Student: The target is a Rieske (2Fe-2S) domain protein from Pseudomonadota, with the sequence: MSWIKTIETARLADEGVACAEAAGRRIAFYEVEGEFFATDDLCTHGRAFLSDGYLDGHMIECPLHQGLFDVRTGAPCGAPCTEAIRTYPVRVEDGVLHVMVEEG

The starting nanobody, numbered sequentially along its chain, is: QLQLVESGGGLVQAGGSLRLSCTASGFTRVMGWFRQGPGKEREFVASIIWSSGITNYADSVKGRFTISRDNAKNTLYLQMNSLKSEDTAVYYCAALRPGTRPFETDPEDYGYWGKGTRVTVSS

Predicted starting complex, target first:
């Protein structure tokens, strides 16, 4: 487990969500009300990325199946999604997002 | 500033084919094609999510038109087959506004537009 430096917070300005790679994993970052969150980017039900989706409040909508996940917990919020998405600890240093990920 | 430049329009006989191109100076997560026929409103044709390649088509063009992209050339394509007279229009390349759901088809949800390329389908 280590903090991995990724992308600048400015990358979240337009959509509230952006992706990055950390330790071989594709990660989605979110900014909601000045707080930052991270999940796996790949949606649990398909070949779609959550960073291509739509963020409304703390809910990220998958672009393919419109499944909703709470970015704080990874919990699915109704059909068609039944599996939680993995979340990761996040911190910001000098305007850059860091994510805590197990290195393989 | 995202800039979009279409090319490939022209005169083609009904039943024929034409390929449109759109060269972009950068990309957003969704790009697409719209068209405006004589005396008509601008209407959605097709869109693609750039990263995943997932596509969306208007019912009137499904099975005849194919949207695609080439990352190496920063280029969006529209392959138009089995063309009909009602396909006559100015075709526009467009990019979705930030903060918009990816499969929206309303022109007002697209914030960046090319100047268009004319396609005329003759009988």
């Amino acid at each position: 487990m280590s903090w991995i430096k990724t992308i600048e917070t400015a990358r979240l300005a337009d959509e509230g969500v952006a992706c990055a790679e950390a330790a071989g994993r594709r990660i989605a970052f979110y900014e909601v009300e000045g707080e930052f969150f991270a999940t796996d980017d790949l949606c649990t039900h398909g070949r779609a990325f959550l960073s291509d989706g739509y963020l409304d409040g703390h809910m990220i909508e998958c672009p393919l199946h419109q499944g909703l996940f709470d970015v704080r917990t990874g919990a699915p919020c109704g059909a068609p999604c039944t599996e939680a998405i993995r979340t990761y600890p996040v911190r910001v240093e000098d305007g850059v997002l860091h994510v805590m990920v197990e290195e393989g | 500033q995202l800039q979009l430049v279409e090319s490939g329009g022209g005169l083609v006989q009904a039943g024929g084919s034409l390929r449109l191109s759109c060269t972009a100076s950068g990309f957003t997560r969704v790009m697409g094609w719209f068209r405006q026929g004589p005396g008509k409103e601008r209407e959605f044709v097709a869109s693609i999510i750039w990263s995943s390649g997932i596509t969306n088509y208007a019912d009137s063009v499904k099975g005849r038109f194919t949207i695609s992209r080439d990352n190496a050339k920063n280029t969006l394509y529209l392959q138009m087959n089995s063309l009909k007279s009602e396909d006559t229009a100015v075709y526009y390349c467009a990019a979705l506004r930030p903060g918009t759901r990816p499969f929206e088809t309303d022109p007002e949800d697209y914030g960046y537009w090319g100047k268009g390329t004319r396609v005329t389908v003759s009988s």

Tutor: All structures and binding effects here are computed predictions, not experimental findings.

Student: What does the binder mutation P102F do?

Tutor: Pro102 touches only the target's Pro63, and the variant is predicted to bind better. Phe102 keeps that contact and adds target Gly53, Tyr54, Glu61, Cys62 and Gln66, while binder Ile54 also reaches Pro63. The larger ring probably covers surface that proline leaves open. This becomes the working design.

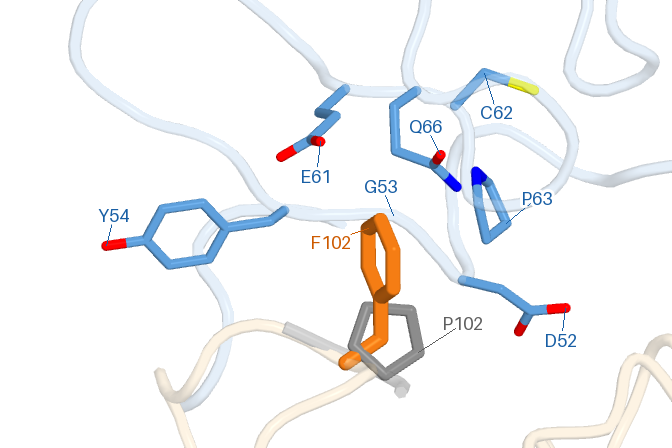
P102F near target Tyr54, Glu61 and Pro63, with the old side chain gray, the new one orange and target residues blue. Each close-up shows one of several predicted models, with close polar atoms joined by dashes; some don't hold up in repeat predictions, and the text doesn't count them.

Student: Binder Gly99 hydrogen-bonds through its backbone to target Glu15. What about G99R?

Tutor: Predicted binding is about the same, so the mutation is not kept. Arg99 retains that bond, lies against target Asp14 and Glu15, and hydrogen-bonds to the backbone of Ala13 and Asp14. Binder Arg101 also gains a bond to target Gln66. These extra contacts leave the lack of improvement unexplained.

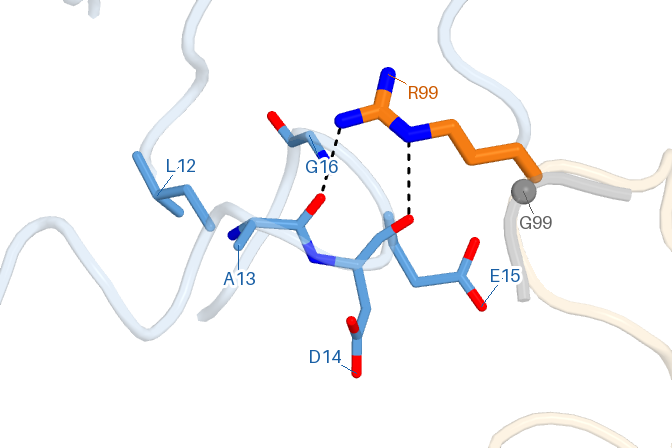
G99R beside target Ala13, Asp14 and Glu15.

Student: How does I49V/F103Y fare?

Tutor: Binder Ile49 rests on target Asp52 and Pro63, and Phe103 grazes target Pro63 and Gln66. The pair is strongly disfavored by the calculation, with no reliable placement on the target. Trimming the isoleucine may cost packing, or the added hydroxyl may fit poorly.

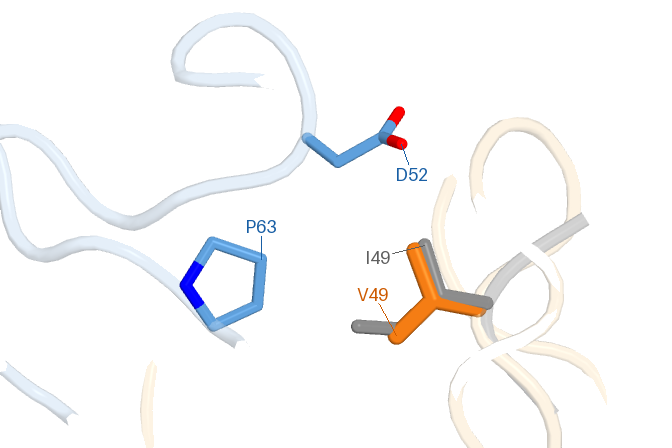
I49V with target Asp52 and Pro63.

Student: In the binder, Ser52 hydrogen-bonds to target Asp52, and Ile54 contacts target Pro63 and Leu64. What happens with S52I/I54L?

Tutor: It is predicted to bind far worse, and its contacts are too uncertain to read. Isoleucine removes a hydroxyl suited to the target's carboxylate, while leucine reshapes a hydrophobic contact. Either could be responsible.

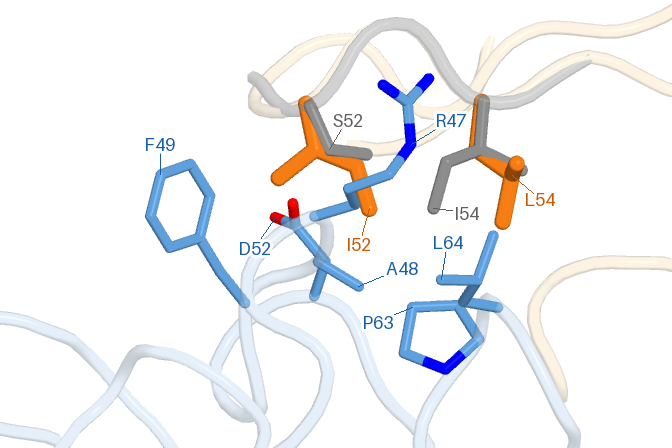
S52I/I54L near target Asp52, Pro63 and Leu64.

Student: And F102W?

Tutor: Phe102 lies across the target patch around Tyr54, Glu61 and Pro63. The calculation strongly disfavors tryptophan here and finds no convincing complex. The double ring may be too bulky for the way this working design sits.

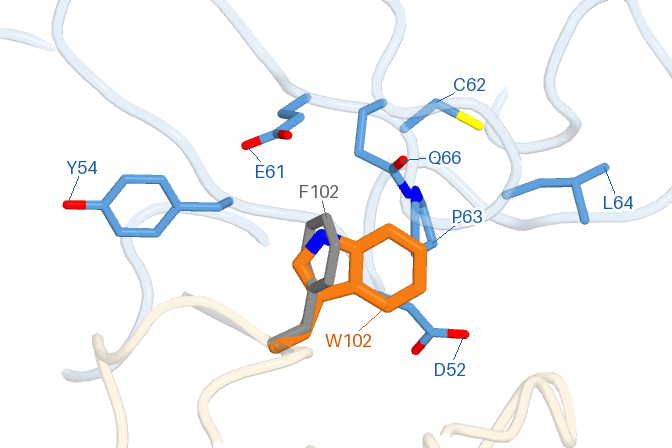
F102W among target Tyr54, Glu61, Pro63 and Gln66.

Student: What comes of I49L/G99R/R101Y/F102V?

Tutor: Binder Arg101 leans on target Tyr54 and forms a salt bridge with Glu61. The other three residues meet the target around Asp52, Glu15 and Pro63. Predicted binding is far worse, with no dependable structure. Losing the charge pair and the phenyl ring seems costly, though four simultaneous mutations obscure the cause.

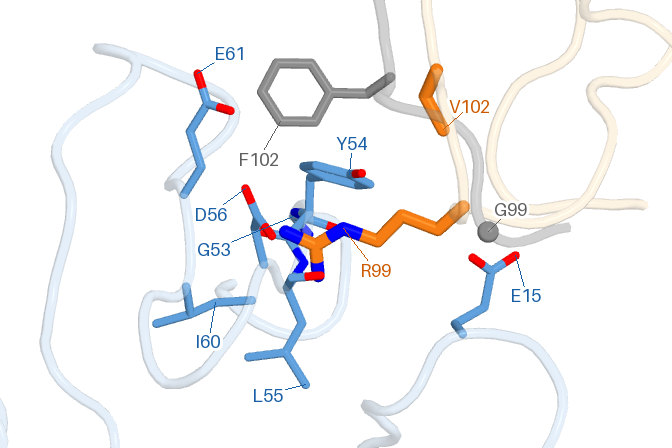
F102V and G99R with target Glu15, Tyr54 and Glu61.

Student: What about R29Y/S52I/I54V/P98K?

Tutor: Binder Arg29 forms a salt bridge with target Glu15 and hydrogen-bonds to the backbone of Asp52 and Gly53. Binder Pro98 touches target Asp14, while Ser52 and Ile54 meet target Asp52, Pro63 and Leu64. The variant is heavily disfavored, and its position is unresolved. It gives up polar groups, some hydrophobic bulk and proline's rigidity, any of which might matter.

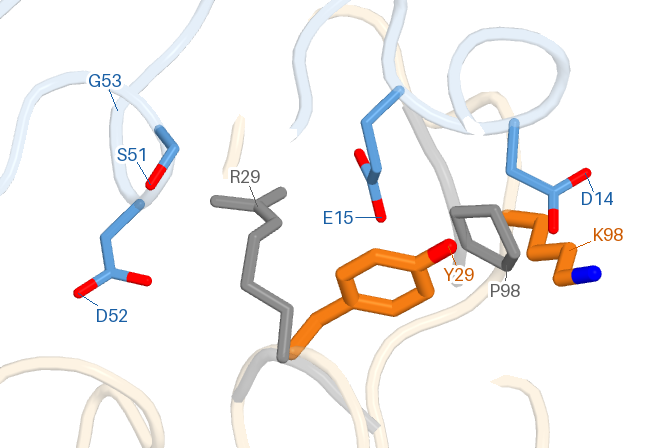
R29Y and P98K near target Asp14, Glu15 and Asp52.

Student: R29K/F102L changes that same arginine and the ring over target Pro63. How does it compare?

Tutor: It is predicted to bind far worse, without a trustworthy arrangement of the two chains. Lysine preserves the charge, so the lost aromatic surface is a plausible cause, but neither mutation is isolated here.

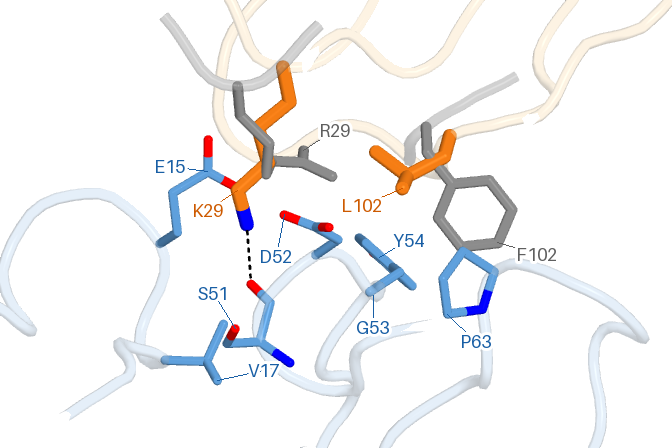
R29K/F102L with target Glu15, Asp52, Tyr54 and Pro63.

Student: Binder Pro98 sits against target Asp14, and Gly111 has no lasting target contact. What does P98K/G111D do?

Tutor: The calculation strongly disfavors it and cannot place it reliably. Lysine might seem suited to an acidic neighbor, but proline may be holding the binding loop in shape. The new aspartate could also disturb that loop.

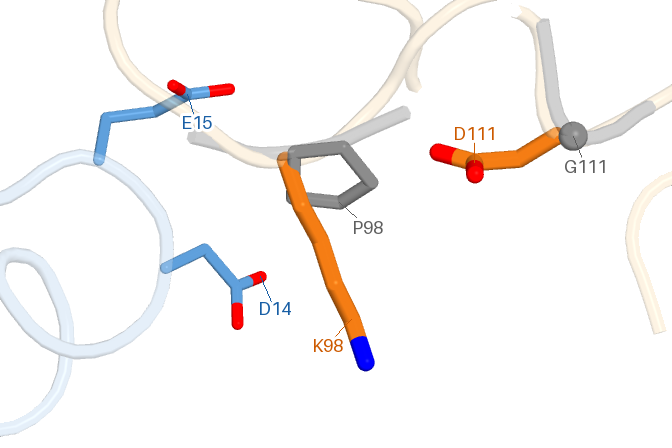
P98K/G111D, shown with target Asp14 and Glu15.

Student: How about R29K/T55A/G99R/T100V?

Tutor: Binder Arg29 and Gly99 both engage target Glu15. Thr55 has no steady partner, and Thr100 only brushes target Glu15 and Tyr54. This variant is predicted to bind better, so all four mutations join P102F in the working design.

Lys29 contacts target Glu15 and Asp52 and bonds to the Gly53 backbone, without the earlier salt bridge. Arg99 adds bonds to the backbone of target Ala13 and Asp14, while Ala55 and Val100 make little or no contact. Binder Ser51 and Ser52 gain packing on target Asp52 and Leu64, respectively, but binder Ile49, Ile54 and Phe102 lose it on Asp52, Pro63 and Gln66. Since G99R alone makes no clear difference, the gain probably depends on the other mutations or the combination.

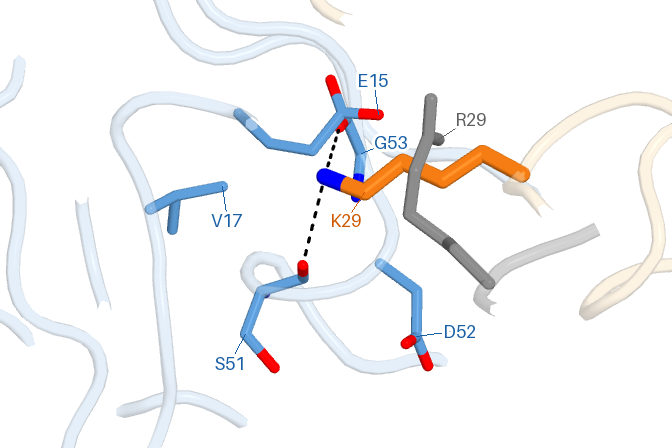
R29K beside target Glu15, Asp52 and Gly53.

Student: Binder Val100 only skims target Tyr54. What does V100Q change?

Tutor: Predicted binding is worse. Gln100 skims the same tyrosine, so the contacts do not explain it. Perhaps the branched valine supports the loop's conformation better.

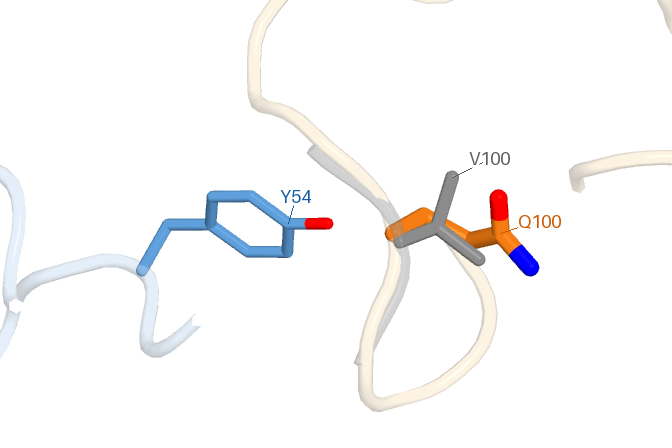
V100Q next to target Tyr54.

Student: And R101F, at the arginine that meets target Tyr54 and Glu61?

Tutor: It is strongly disfavored, and no clear binding mode emerges. Phenylalanine could lie against a tyrosine but cannot form a salt bridge with glutamate. As this is a single mutation, it is good evidence that the model depends on Arg101, probably for its charge.

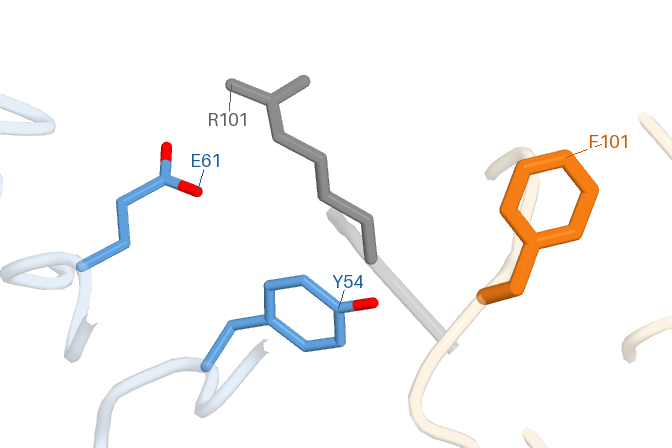
R101F with target Tyr54 and Glu61.

Student: What is the result of K29H/R99Y/R101F/F102R?

Tutor: Binder Lys29 and Arg99 contact target Glu15, while Arg101 and Phe102 share target Tyr54 and Glu61. The variant is predicted to bind far worse, with no credible complex. R101F may be enough by itself, so this says little about the others.

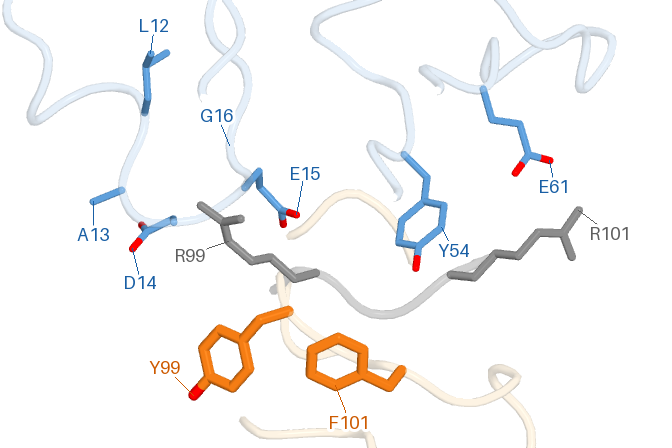
R99Y and R101F near target Asp14, Glu15, Tyr54 and Glu61.

Student: Binder Lys29 touches target Glu15, Asp52 and Gly53, and Pro98 now just grazes target Asp14 and Glu15. What about K29R/P98K?

Tutor: The calculation heavily disfavors it, leaving the contacts undefined. Arginine is tolerated at position 29 in earlier designs, so suspicion falls on P98K, which recurs in disfavored variants. That suggests a structural role for the proline, although it is never changed alone.

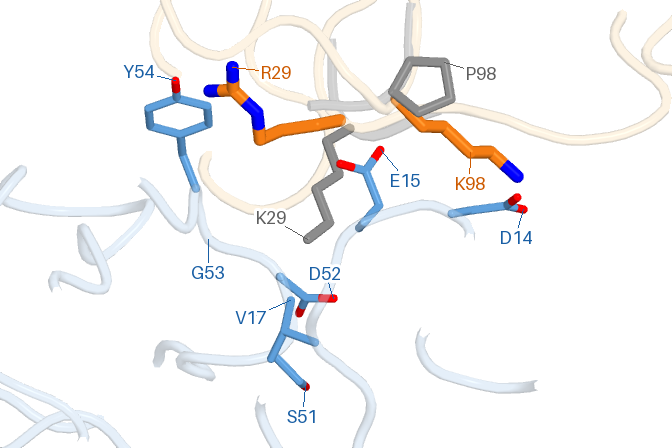
K29R/P98K beside target Asp14, Glu15 and Asp52.

Student: How does I49T/P98Y/R101Y/F102L do?

Tutor: Binder Ile49 and Phe102 both rest on target Pro63, Pro98 is near target Asp14, and Arg101 pairs with target Glu61. Binding is predicted to be much worse, and the model settles on no firm orientation. Removing the salt bridge is a likely contributor, possibly compounded by poorer hydrophobic packing.

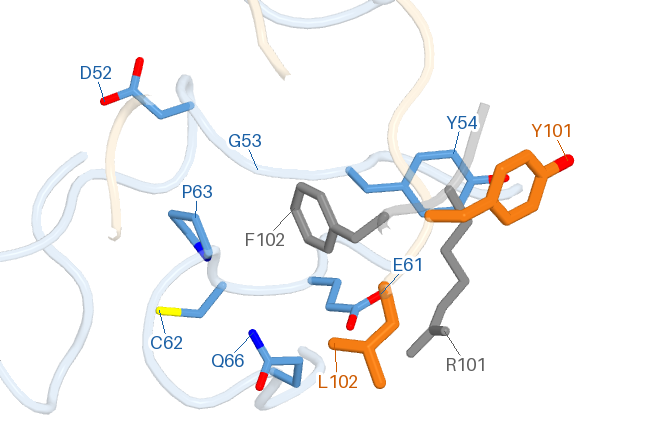
F102L and R101Y among target Tyr54, Glu61 and Pro63.

Student: And K29N/S52T/R99P/F102G?

Tutor: Binder Ser52 now bonds to the backbone of target Pro63 and touches Leu64. Lys29 and Arg99 engage target Glu15, and Phe102 covers the Pro63 patch. This variant is strongly disfavored, with no interpretable interface. Proline lacks the backbone NH that may bond to Glu15, glycine removes the ring, and two positive charges disappear, so several causes are plausible.

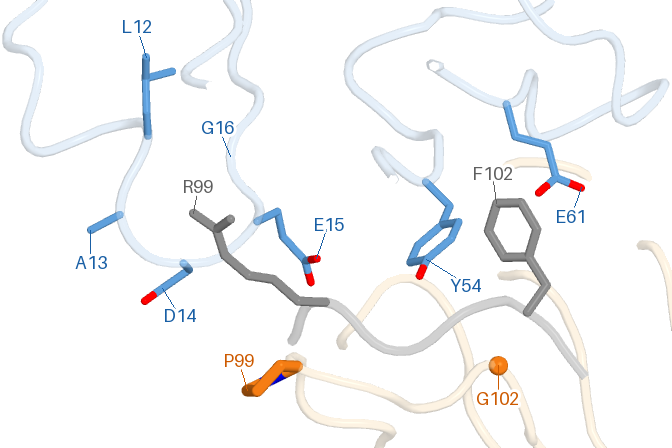
R99P and F102G with target Asp14, Glu15, Tyr54 and Glu61.

Student: Binder Val30 makes no steady target contact, and Phe102 touches target Gly53, Tyr54, Glu61 and Pro63. What does V30A/F102W do?

Tutor: It is favored by the calculation and becomes the working design. The binder shifts, and Trp102 rests on target Pro63 and hydrogen-bonds to its backbone, as an indole can and a phenyl ring cannot. Binder Ile49 regains target Asp52, Ser52 moves from target Leu64 to Phe49, and Arg101 adds packing against target Glu61. Binder Ser51 loses its packing on Asp52.

F102W alone is strongly disfavored in the earlier working design, so context evidently matters. The smaller Ala30 may permit the shift, but the four mutations adopted in between could also be responsible.

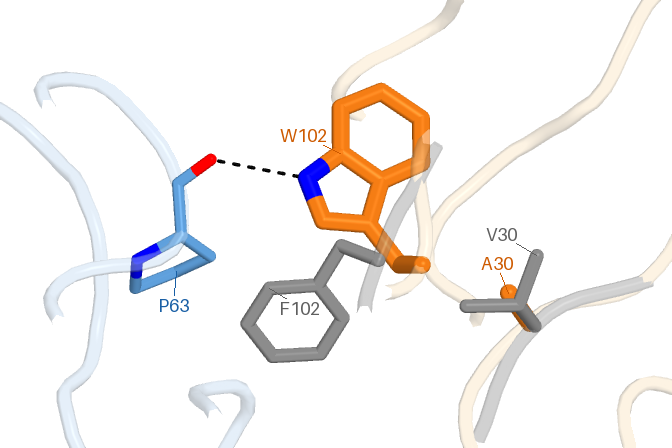
V30A/F102W, shown with target Pro63.

Student: Binder Ser51 hydrogen-bonds to target Asp52, and Ser52 lies against target Phe49. What about S51K/S52N?

Tutor: It is predicted to bind far worse, and its placement is uncertain. Although lysine could in principle pair with aspartate, this close approach may leave room only for small side chains.

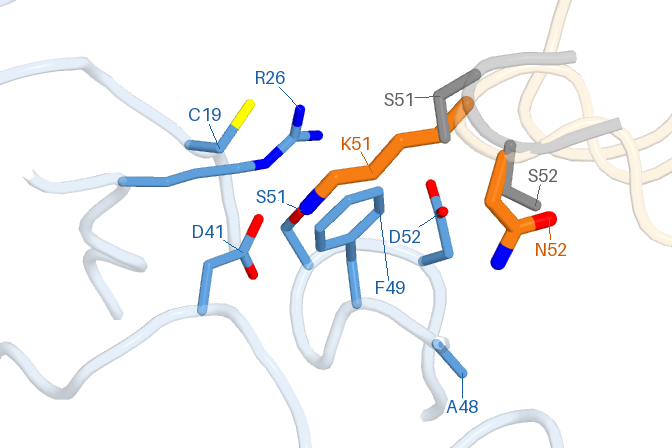
S51K/S52N near target Ala48, Phe49 and Asp52.

Student: What happens with I49H/R99S?

Tutor: Binder Ile49 contacts target Asp52, and Arg99 hydrogen-bonds to target Asp14 and Glu15. The calculation strongly disfavors the pair and yields no reliable geometry. Serine lacks arginine's reach and charge, and histidine may fit poorly in isoleucine's place, but their effects cannot be separated.

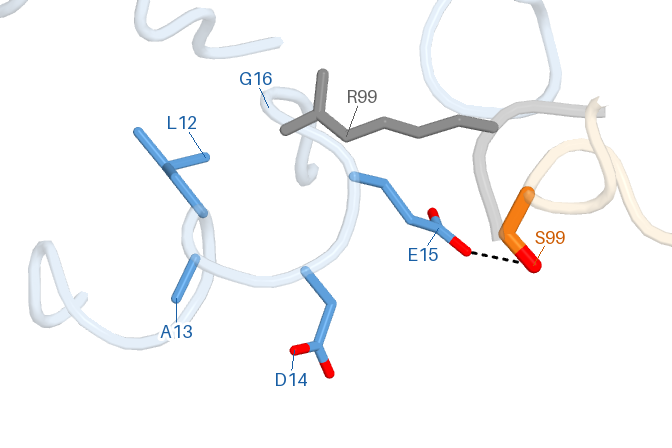
R99S beside target Ala13, Asp14 and Glu15.

Student: Which design comes out best overall?

Tutor: The one carrying R29K/V30A/T55A/G99R/T100V/P102W relative to the start. It is predicted to bind far better than the starting nanobody, with moderate confidence in the modelled interface. Its sequence is: QLQLVESGGGLVQAGGSLRLSCTASGFTKAMGWFRQGPGKEREFVASIIWSSGIANYADSVKGRFTISRDNAKNTLYLQMNSLKSEDTAVYYCAALRPRVRWFETDPEDYGYWGKGTRVTVSS

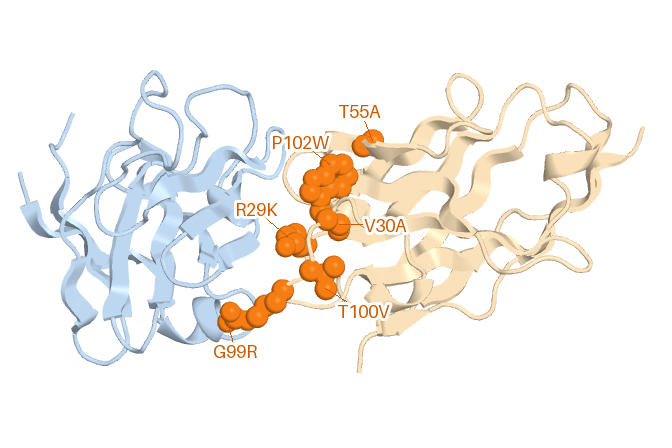
The whole final complex, with the target pale blue, the binder pale orange and side chains that differ from the start as orange spheres.

Student: So what does this target want from a binder?

Tutor: The predictions favor positive side chains facing its acidic surface. Binder Arg101, the best-supported case, pairs with target Glu61 and rests on Tyr54. Lys29 forms a salt bridge with target Glu15 in the final design, as arginine does at the start. Arg99 hydrogen-bonds along the target's Asp14 and Glu15 loop, though it brings no clear gain alone.

They also favor an aromatic ring at binder position 102 against target Pro63, either phenylalanine or, in a suitable context, tryptophan. Around it, the binder's small Ser51 and Ser52 meet target Asp52 and Phe49. Its hydrophobic residues complete the surface, with Ile49 against target Asp52, Ile54 against Ala48 and Leu64, and Phe103 against Gln66.

The predictions disfavor phenylalanine in place of binder Arg101 and glutamine in place of Val100. They also argue against a nonaromatic replacement for the ring at 102 and against changing Pro98, Ile49 or Ser52, although that evidence comes only from combined mutations.